Biochemist: How does the starting nanobody sit on its target, the Erythromycin biosynthesis protein CIII-like C-terminal domain-containing protein from Bacteroidota?

Target sequence: MPRADIYITNGGYGGTLLAIQHGLPMVAAGINEGKNEICARIGYFKLGIDLKTEKPTPQKIRMAVKNIFSNPEYKKNVEKLRNQFRQYNTNKLAADHILNLVEK

Starting nanobody: QVQLVESGGGLVQAGDSLRLACAASGITSSIKSVGWFRQAPGKEREYIARIYISIGMTYYADSVKGRYTISRDNAKNTAYLQMNSLKPEDTANYYCAADTRNRISRGGFTDDYWGQGTQVTVSS

The predicted pose of the binder on its target:
């Protein structure tokens, strides 16, 4: 069965974790309610592209999708993190792992 | 909840054109993309086209690329599949489907809502 290749998210914590668990790179667009921090981490770790807006234009989304499809590192990064999640088997431990990548 | 109704099927000759319509009703603001599938007797269902409503992206399977065009009339909540240069091999039940999730795929997915189908028969 064909599956999704890219997830479009507003940076919600649960949706971000679900996308990682499914190995899906993301197009992230969210600012409010702390979502800009999750979106910034998605972009920094190249799990996807952070559009840095609450209201992305169709053109920005299309360009981000094209860029993700052209660069296999996004998928590889998400799959690597997914495998780390499976190894630790907790949401808290996985979240701490993401935060520790920034600290180093 | 969303309801989808296909129309525009029928019997045509090889080389003809036909336009299918997929009219959506119910909570149509939840629809993020509309896809078209077809199934010939005894064969697996084939994913053939999709339109992503807000971003305007389209997808076509290689089997129909260049011959089929998907479009949408937002005011009527209706997606269209224009089928040109029809061949006997295009004979199938055609289904539209709607997905409500914010996702992109170059293949198909399991859509949330499905129409009942409309038959297209292409005679030689």
């Amino acid at each position: 069965m064909p599956r999704a290749d890219i997830y479009i998210t507003n940076g919600g914590y649960g949706g971000t974790l679900l996308a990682i668990q499914h190995g899906l790179p993301m197009v992230a667009a969210g600012i409010n309610e702390g979502k800009n921090e999750i979106c910034a981490r998605i972009g920094y770790f190249k799990l996807g592209i952070d559009l840095k807006t609450e209201k992305p234009t169709p053109q920005k989304i299309r360009m981000a999708v094209k860029n993700i499809f052209s660069n296999p590192e996004y998928k590889k990064n998400v799959e690597k993190l997914r495998n780390q999640f499976r190894q630790y088997n907790t949401n808290k431990l996985a979240a701490d792992h993401i935060l520790n990548l920034v600290e180093k | 909840q969303v309801q989808l109704v296909e129309s525009g099927g029928g019997l045509v000759q090889a080389g003809d054109s036909l336009r299918l319509a997929c009219a959506a009703s119910g909570i149509t603001s939840s629809i993020k993309s509309v896809g078209w599938f077809r199934q010939a007797p005894g064969k697996e269902r084939e994913y053939i086209a999709r339109i992503y409503i807000s971003i305007g992206m389209t997808y076509y399977a290689d089997s129909v690329k260049g011959r089929y065009t998907i479009s949408r009339d937002n005011a009527k909540n209706t997606a269209y599949l224009q089928m040109n240069s029809l061949k006997p091999e295009d004979t199938a039940n055609y289904y539209c489907a709607a997905d409500t999730r914010n996702r992109i795929s170059r293949g198909g997915f399991t859509d949330d809502y499905w129409g009942q189908g409309t038959q297209v028969t292409v005679s030689s």

Structural biologist: Numbering each chain sequentially, CDR3 runs along the target's loop and strand from Arg3 to Ile8. Binder Asn102 pairs backbones with target Ile8, and binder Ile104 does so with Asp5 and Ile6 while its side chain meets Ile8, Val65 and Phe69. From CDR2, Ile55 and Met57 lean on a helical stretch of the target between Pro58 and Val65. These structures, and every verdict on whether a change helps, harms or maintains binding, come from computation rather than measurement.

Biochemist: What does the first step, G107L, do?

Structural biologist: Its predicted effect is negative, so the starting design remains the incumbent, our best so far. Binder Gly107 only grazes target Asp5, and the leucine variant cannot be placed reliably. A bulky side chain may be hard to accommodate here.

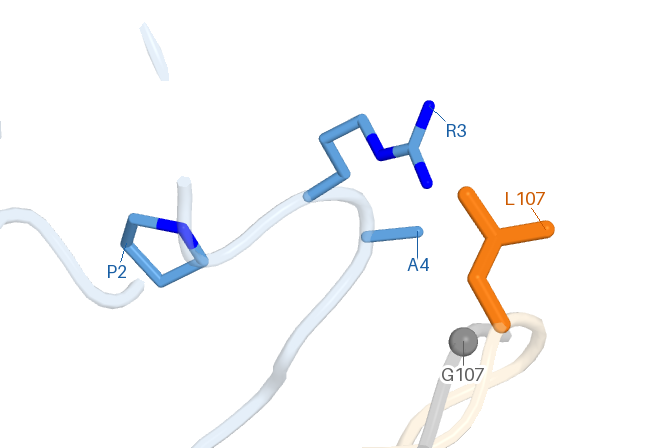
G107L near target Pro2, Arg3 and Ala4, with the old side chain gray, the new one orange and target residues blue. In every panel, a dashed line is a polar contact in that particular model; the description keeps to bonds found in a majority of the models.

Biochemist: And S105R+G108T?

Structural biologist: Strongly negative in the prediction. Binder Ser105 hydrogen-bonds to the backbone of target Arg3, which binder Gly108 brushes. The variant has no dependable pose. Losing the small hydroxyl side chain or the flexible glycine could each be responsible.

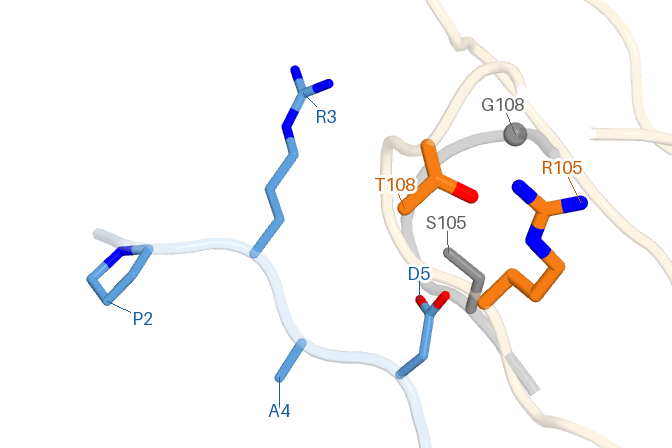
S105R+G108T beside target Pro2, Arg3, Ala4 and Asp5.

Biochemist: How does N102D fare?

Structural biologist: The predicted effect is large and negative. Binder Asn102 rests against target Ile8 as well as pairing with its backbone. Aspartate is similar in shape, yet leaves the docking uncertain, perhaps because a charge is costly beside that hydrophobic side chain.

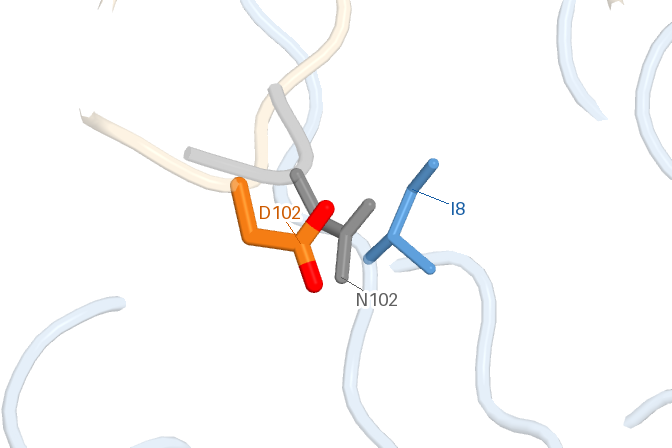
N102D next to target Ile8.

Biochemist: What about R103I+G107A?

Structural biologist: The predicted effect is positive, and this becomes the incumbent. Binder Ile103 lies against target Ala4 as arginine does, Ala107 still only skims target Asp5, and binder Ile104 gains packing with target Ile6. A beta-branched residue at 103 may favor the extended backbone that pairs with the target, though neither change is tested alone.

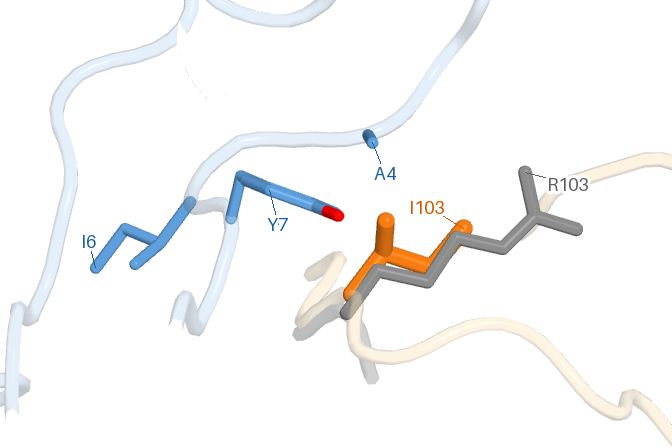
R103I with target Ala4, Ile6 and Tyr7.

Biochemist: From there, what does I104L+A107G give?

Structural biologist: A strongly negative predicted effect. Binder Ile104 nestles among target Ile6, Ile8, Val65 and Phe69, and the variant finds no convincing placement. Leucine's different branching may fit that hydrophobic patch poorly, but the return to glycine at 107 could contribute.

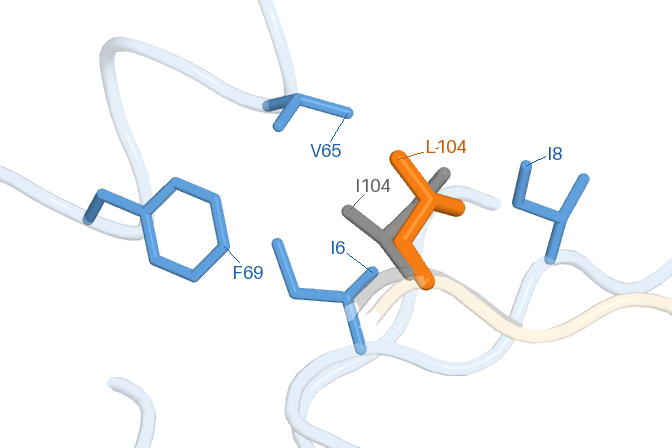
I104L among target Ile6, Ile8, Val65 and Phe69.

Biochemist: And I104T+S105A?

Structural biologist: This step is also predicted to be strongly negative. Threonine offers the target's hydrophobic patch a smaller, more polar group, and alanine lacks the hydroxyl that binder Ser105 directs at the backbone of target Arg3. No trustworthy pose emerges, and either loss might matter.

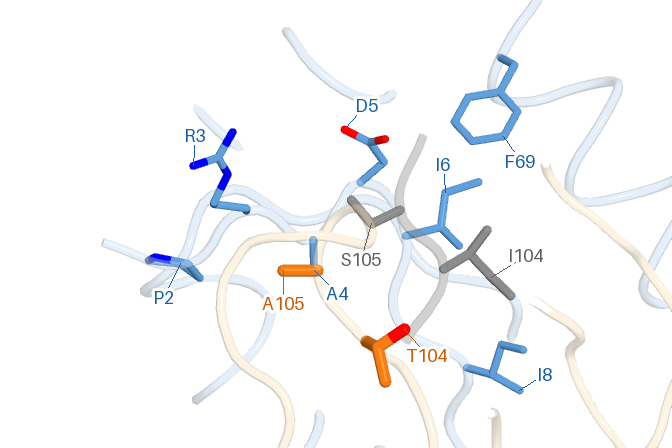
I104T+S105A laid onto the earlier design's pose, with target Arg3, Ile6, Ile8 and Phe69.

Biochemist: What happens with I103R+S105G?

Structural biologist: The prediction is negative. The restored binder Arg103 still contacts target Ala4, but Gly105 loses serine's hydrogen bond to target Arg3 and merely brushes Ala4 and Asp5. The cost could come from that bond, from giving up Ile103, or both.

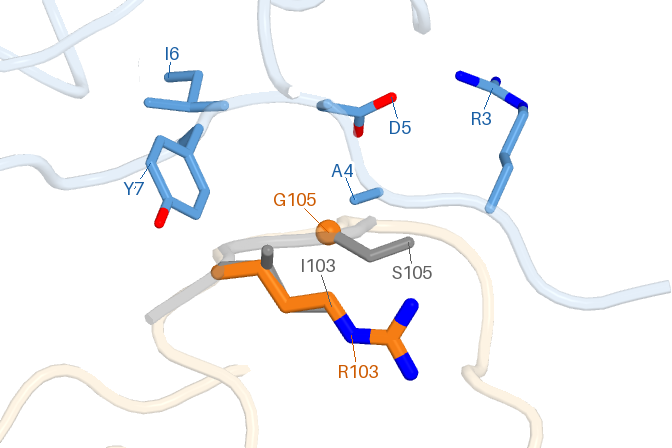
I103R+S105G along the target from Arg3 to Tyr7.

Biochemist: Over in CDR2, what does I55L do?

Structural biologist: Its predicted effect is about neutral, so the incumbent keeps Ile55. Either residue touches target Ile61 and hydrogen-bonds through its backbone to target Arg62. Elsewhere, binder Phe109 gains packing with target Pro2 while binder Met57 loses it with target Val65, possibly an even trade.

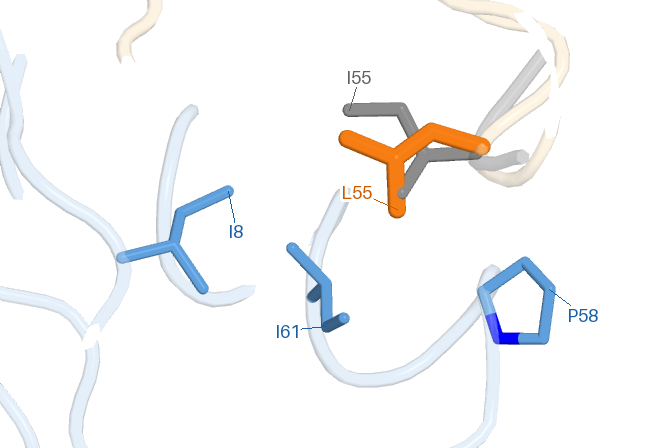
I55L near target Ile8, Pro58 and Ile61.

Biochemist: How about R106W+G108T?

Structural biologist: The predicted effect is sharply negative. In the incumbent, binder Arg106 makes a backbone hydrogen bond and a salt bridge to target Asp5 and lies against target Phe69. Tryptophan cannot supply that charge, and threonine at 108 may restrict the loop near target Arg3. Without a reliable pose, both explanations are tentative.

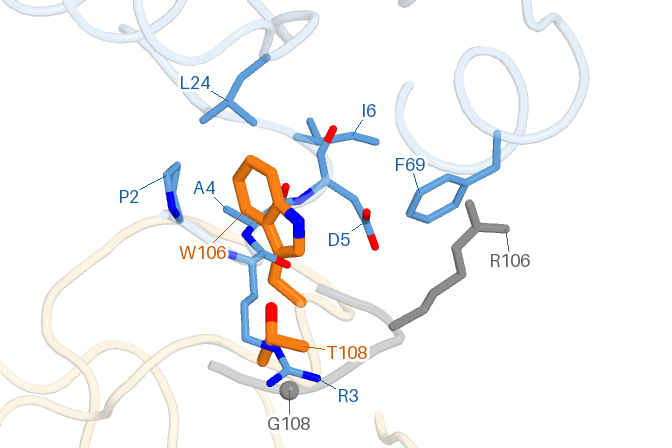
R106W+G108T laid onto the earlier design's pose, with target Arg3, Asp5, Leu24 and Phe69.

Biochemist: And I104M+R106K?

Structural biologist: Negative by a wide margin in the prediction, with no settled binding arrangement. The changes preserve hydrophobicity and charge, so shape may matter: methionine is more flexible than isoleucine in the hydrophobic patch, and lysine lacks arginine's flat guanidinium group for engaging target Asp5.

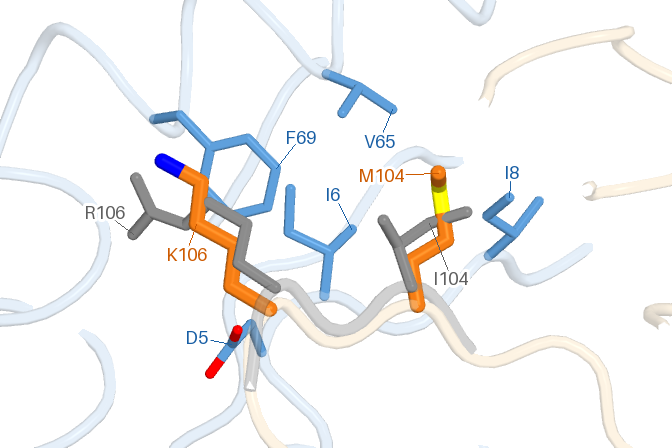
I104M+R106K with target Asp5, Ile6, Ile8, Val65 and Phe69.

Biochemist: What comes of F109I?

Structural biologist: A positive predicted effect, so it joins R103I+G107A in the incumbent. Binder Phe109 hardly reaches target Arg3, whereas Ile109 packs against it. The smaller, branched side chain may settle more easily along the aliphatic part of that arginine.

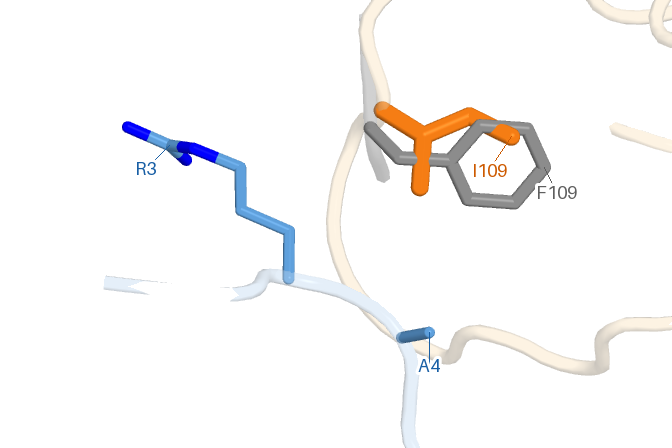
F109I beside target Arg3 and Ala4.

Biochemist: What does I55R do?

Structural biologist: It has a large negative predicted effect. Binder Ile55 sits against target Ile61, with its backbone bonded to target Arg62, and the arginine variant cannot be positioned with confidence. A long, positively charged side chain probably suits neither the hydrophobic contact nor the nearby Arg62.

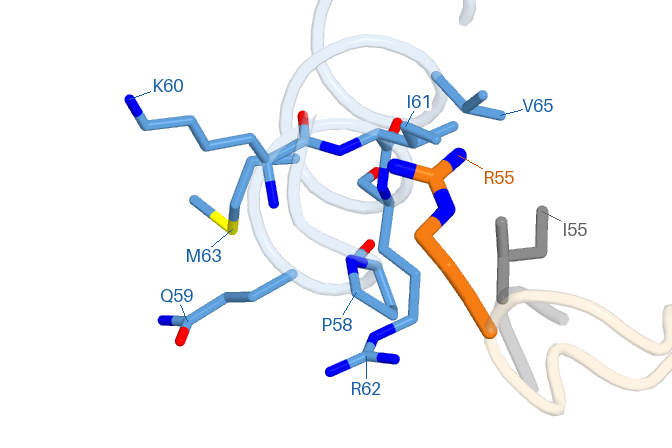
I55R laid onto the earlier design's pose, with target Pro58, Ile61, Arg62 and Val65.

Biochemist: And R106S+A107T?

Structural biologist: That step is predicted to be negative. Binder Ser106 keeps the backbone bond to target Asp5 and offers it a side-chain hydrogen bond, but the salt bridge and the packing against target Phe69 disappear. Binder Thr107, like alanine, only skims target Arg3 and Asp5. The contacts point toward losing arginine as the cost, without isolating it.

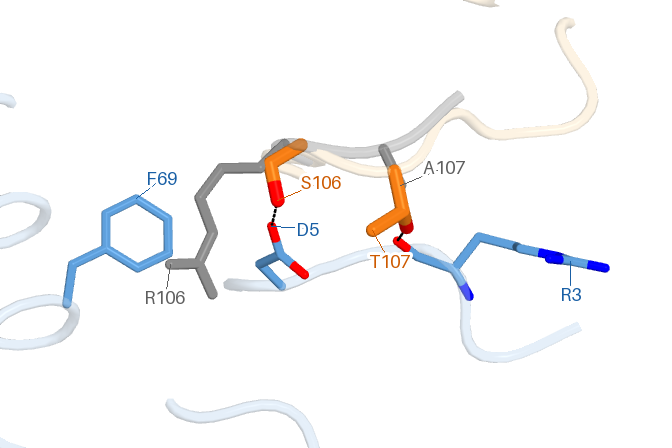
R106S+A107T near target Arg3, Asp5 and Phe69.

Biochemist: How does S105Y+R106K turn out?

Structural biologist: The prediction is strongly negative, and the pose is unresolved. Tyrosine may be too large to reproduce binder Ser105's bond to the target Arg3 backbone, and lysine may not match arginine against target Asp5 and Phe69. Their shares cannot be separated.

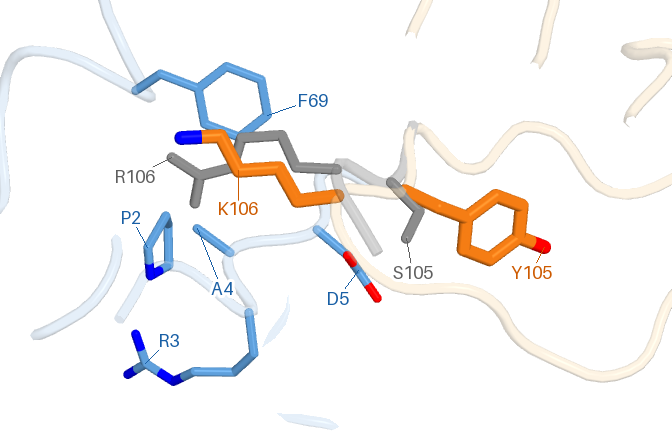
S105Y+R106K with target Arg3, Ala4, Asp5 and Phe69.

Biochemist: What about I104F?

Structural biologist: Here the predicted effect is heavily negative, and attributable to one change. Binder Ile104 combines backbone pairing with packing among target Ile6, Ile8, Val65 and Phe69, whereas phenylalanine yields no credible pose. Its ring may be too bulky to fit while the backbones stay paired.

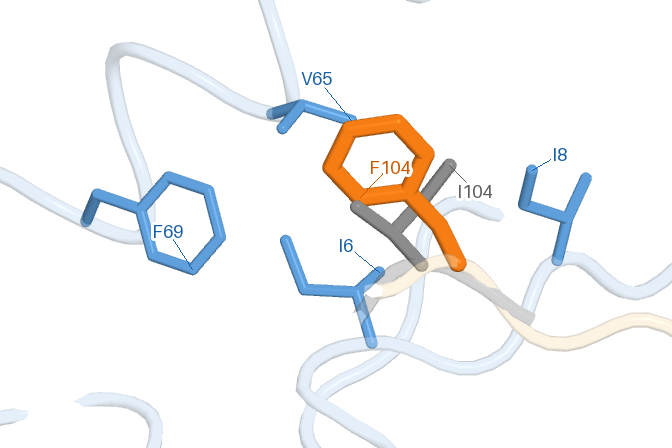
I104F amid target Ile6, Ile8, Val65 and Phe69.

Biochemist: And I53L+I55L?

Structural biologist: The predicted effect is strongly positive, and both changes enter the incumbent. Binder Leu55 keeps the contacts with target Ile61 and Arg62 and adds packing against Pro58. Binder residue 53 has no persistent target contact before or after. Since I55L alone is neutral on an earlier incumbent, Leu53 may shape CDR2 to present Leu55 better, but the contacts do not explain so large a gain.

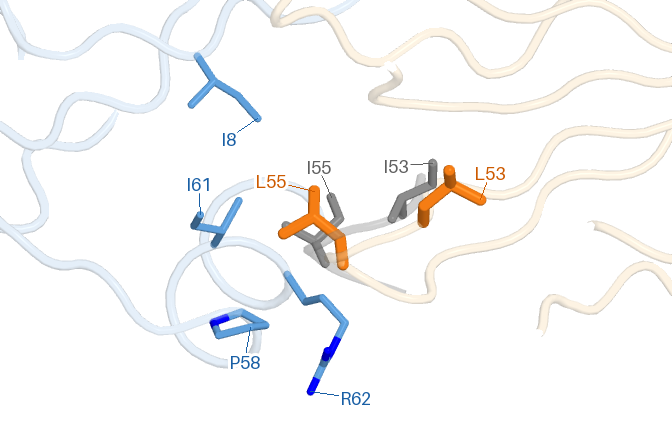
I53L+I55L with target Ile8, Pro58, Ile61 and Arg62.

Biochemist: What does S54D+I104L give?

Structural biologist: A large negative predicted effect, with no reliable placement. Binder Ser54 lightly touches target Pro58, so aspartate would bring a charge near that nonpolar residue. Leucine again replaces binder Ile104 in the hydrophobic patch. Both steps containing I104L fare badly, which casts suspicion on it, although it never appears alone.

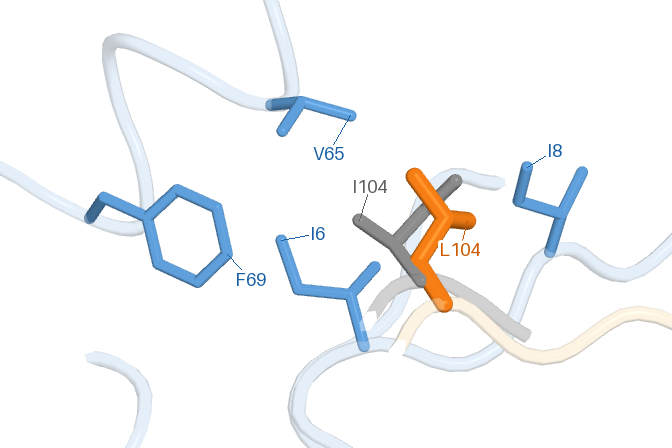
I104L against target Ile6, Ile8, Val65 and Phe69.

Biochemist: And Y59E+I103L?

Structural biologist: The predicted effect is negative. Binder Tyr59 rests on target Phe69 in the incumbent, while Glu59 makes no lasting contact, and binder Met57 loses target Val65. Binder Leu103 keeps target Ala4 and adds Tyr7, so lost CDR2 packing may outweigh that addition, or leucine may suit the backbone less well.

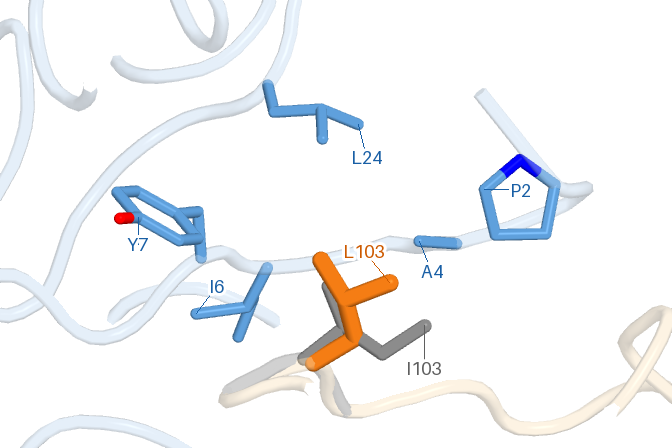
I103L near target Ala4, Ile6 and Tyr7.

Biochemist: Which design comes out best overall?

Structural biologist: The one carrying I53L+I55L+R103I+G107A+F109I. Its predicted effect relative to the start is strongly positive, and its interface is modelled with confidence.

Final sequence: QVQLVESGGGLVQAGDSLRLACAASGITSSIKSVGWFRQAPGKEREYIARIYLSLGMTYYADSVKGRYTISRDNAKNTAYLQMNSLKPEDTANYYCAADTRNIISRAGITDDYWGQGTQVTVSS

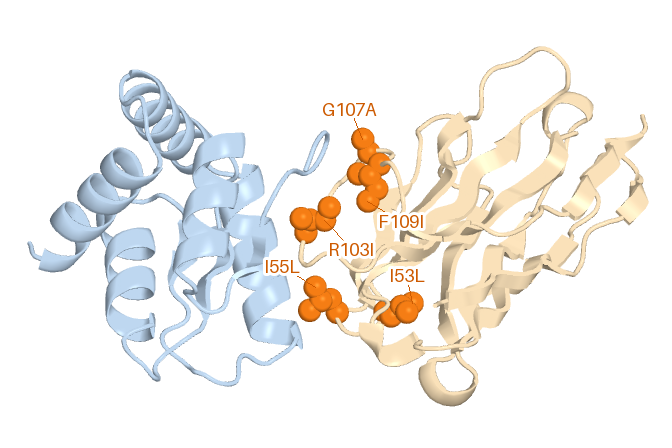
The whole final complex, with the target pale blue, the binder pale orange and side chains that differ from the start as orange spheres.

Biochemist: So what does this target want from a binder?

Structural biologist: The predictions favor a CDR3 that pairs its backbone with target Asp5, Ile6 and Ile8 and sets binder Ile104 among target Ile6, Ile8, Val65 and Phe69. Around it they favor neutral Asn102 beside target Ile8, small Ser105 bonding to the target Arg3 backbone, and Arg106 spanning target Asp5 and Phe69. Branched hydrophobic residues suit the flanks, with Ile103 on target Ala4 and Ile109 on target Arg3. Binder positions 107 and 108 stay small, and Gly108 bonds through its backbone to target Arg3.

In CDR2 they favor Leu53 together with Leu55, and hydrophobic cover for the helical surface: Leu55 on target Pro58 and Ile61, Met57 on target Arg62 and Val65, and Tyr59 on target Phe69.

The clearest things to avoid in the binder are aspartate at 102, phenylalanine at 104, leucine at 107 and arginine at 55. The predictions also disfavor the other replacements tried for Ile104, Ser105 and Arg106, even conservative ones, though that evidence comes from paired changes.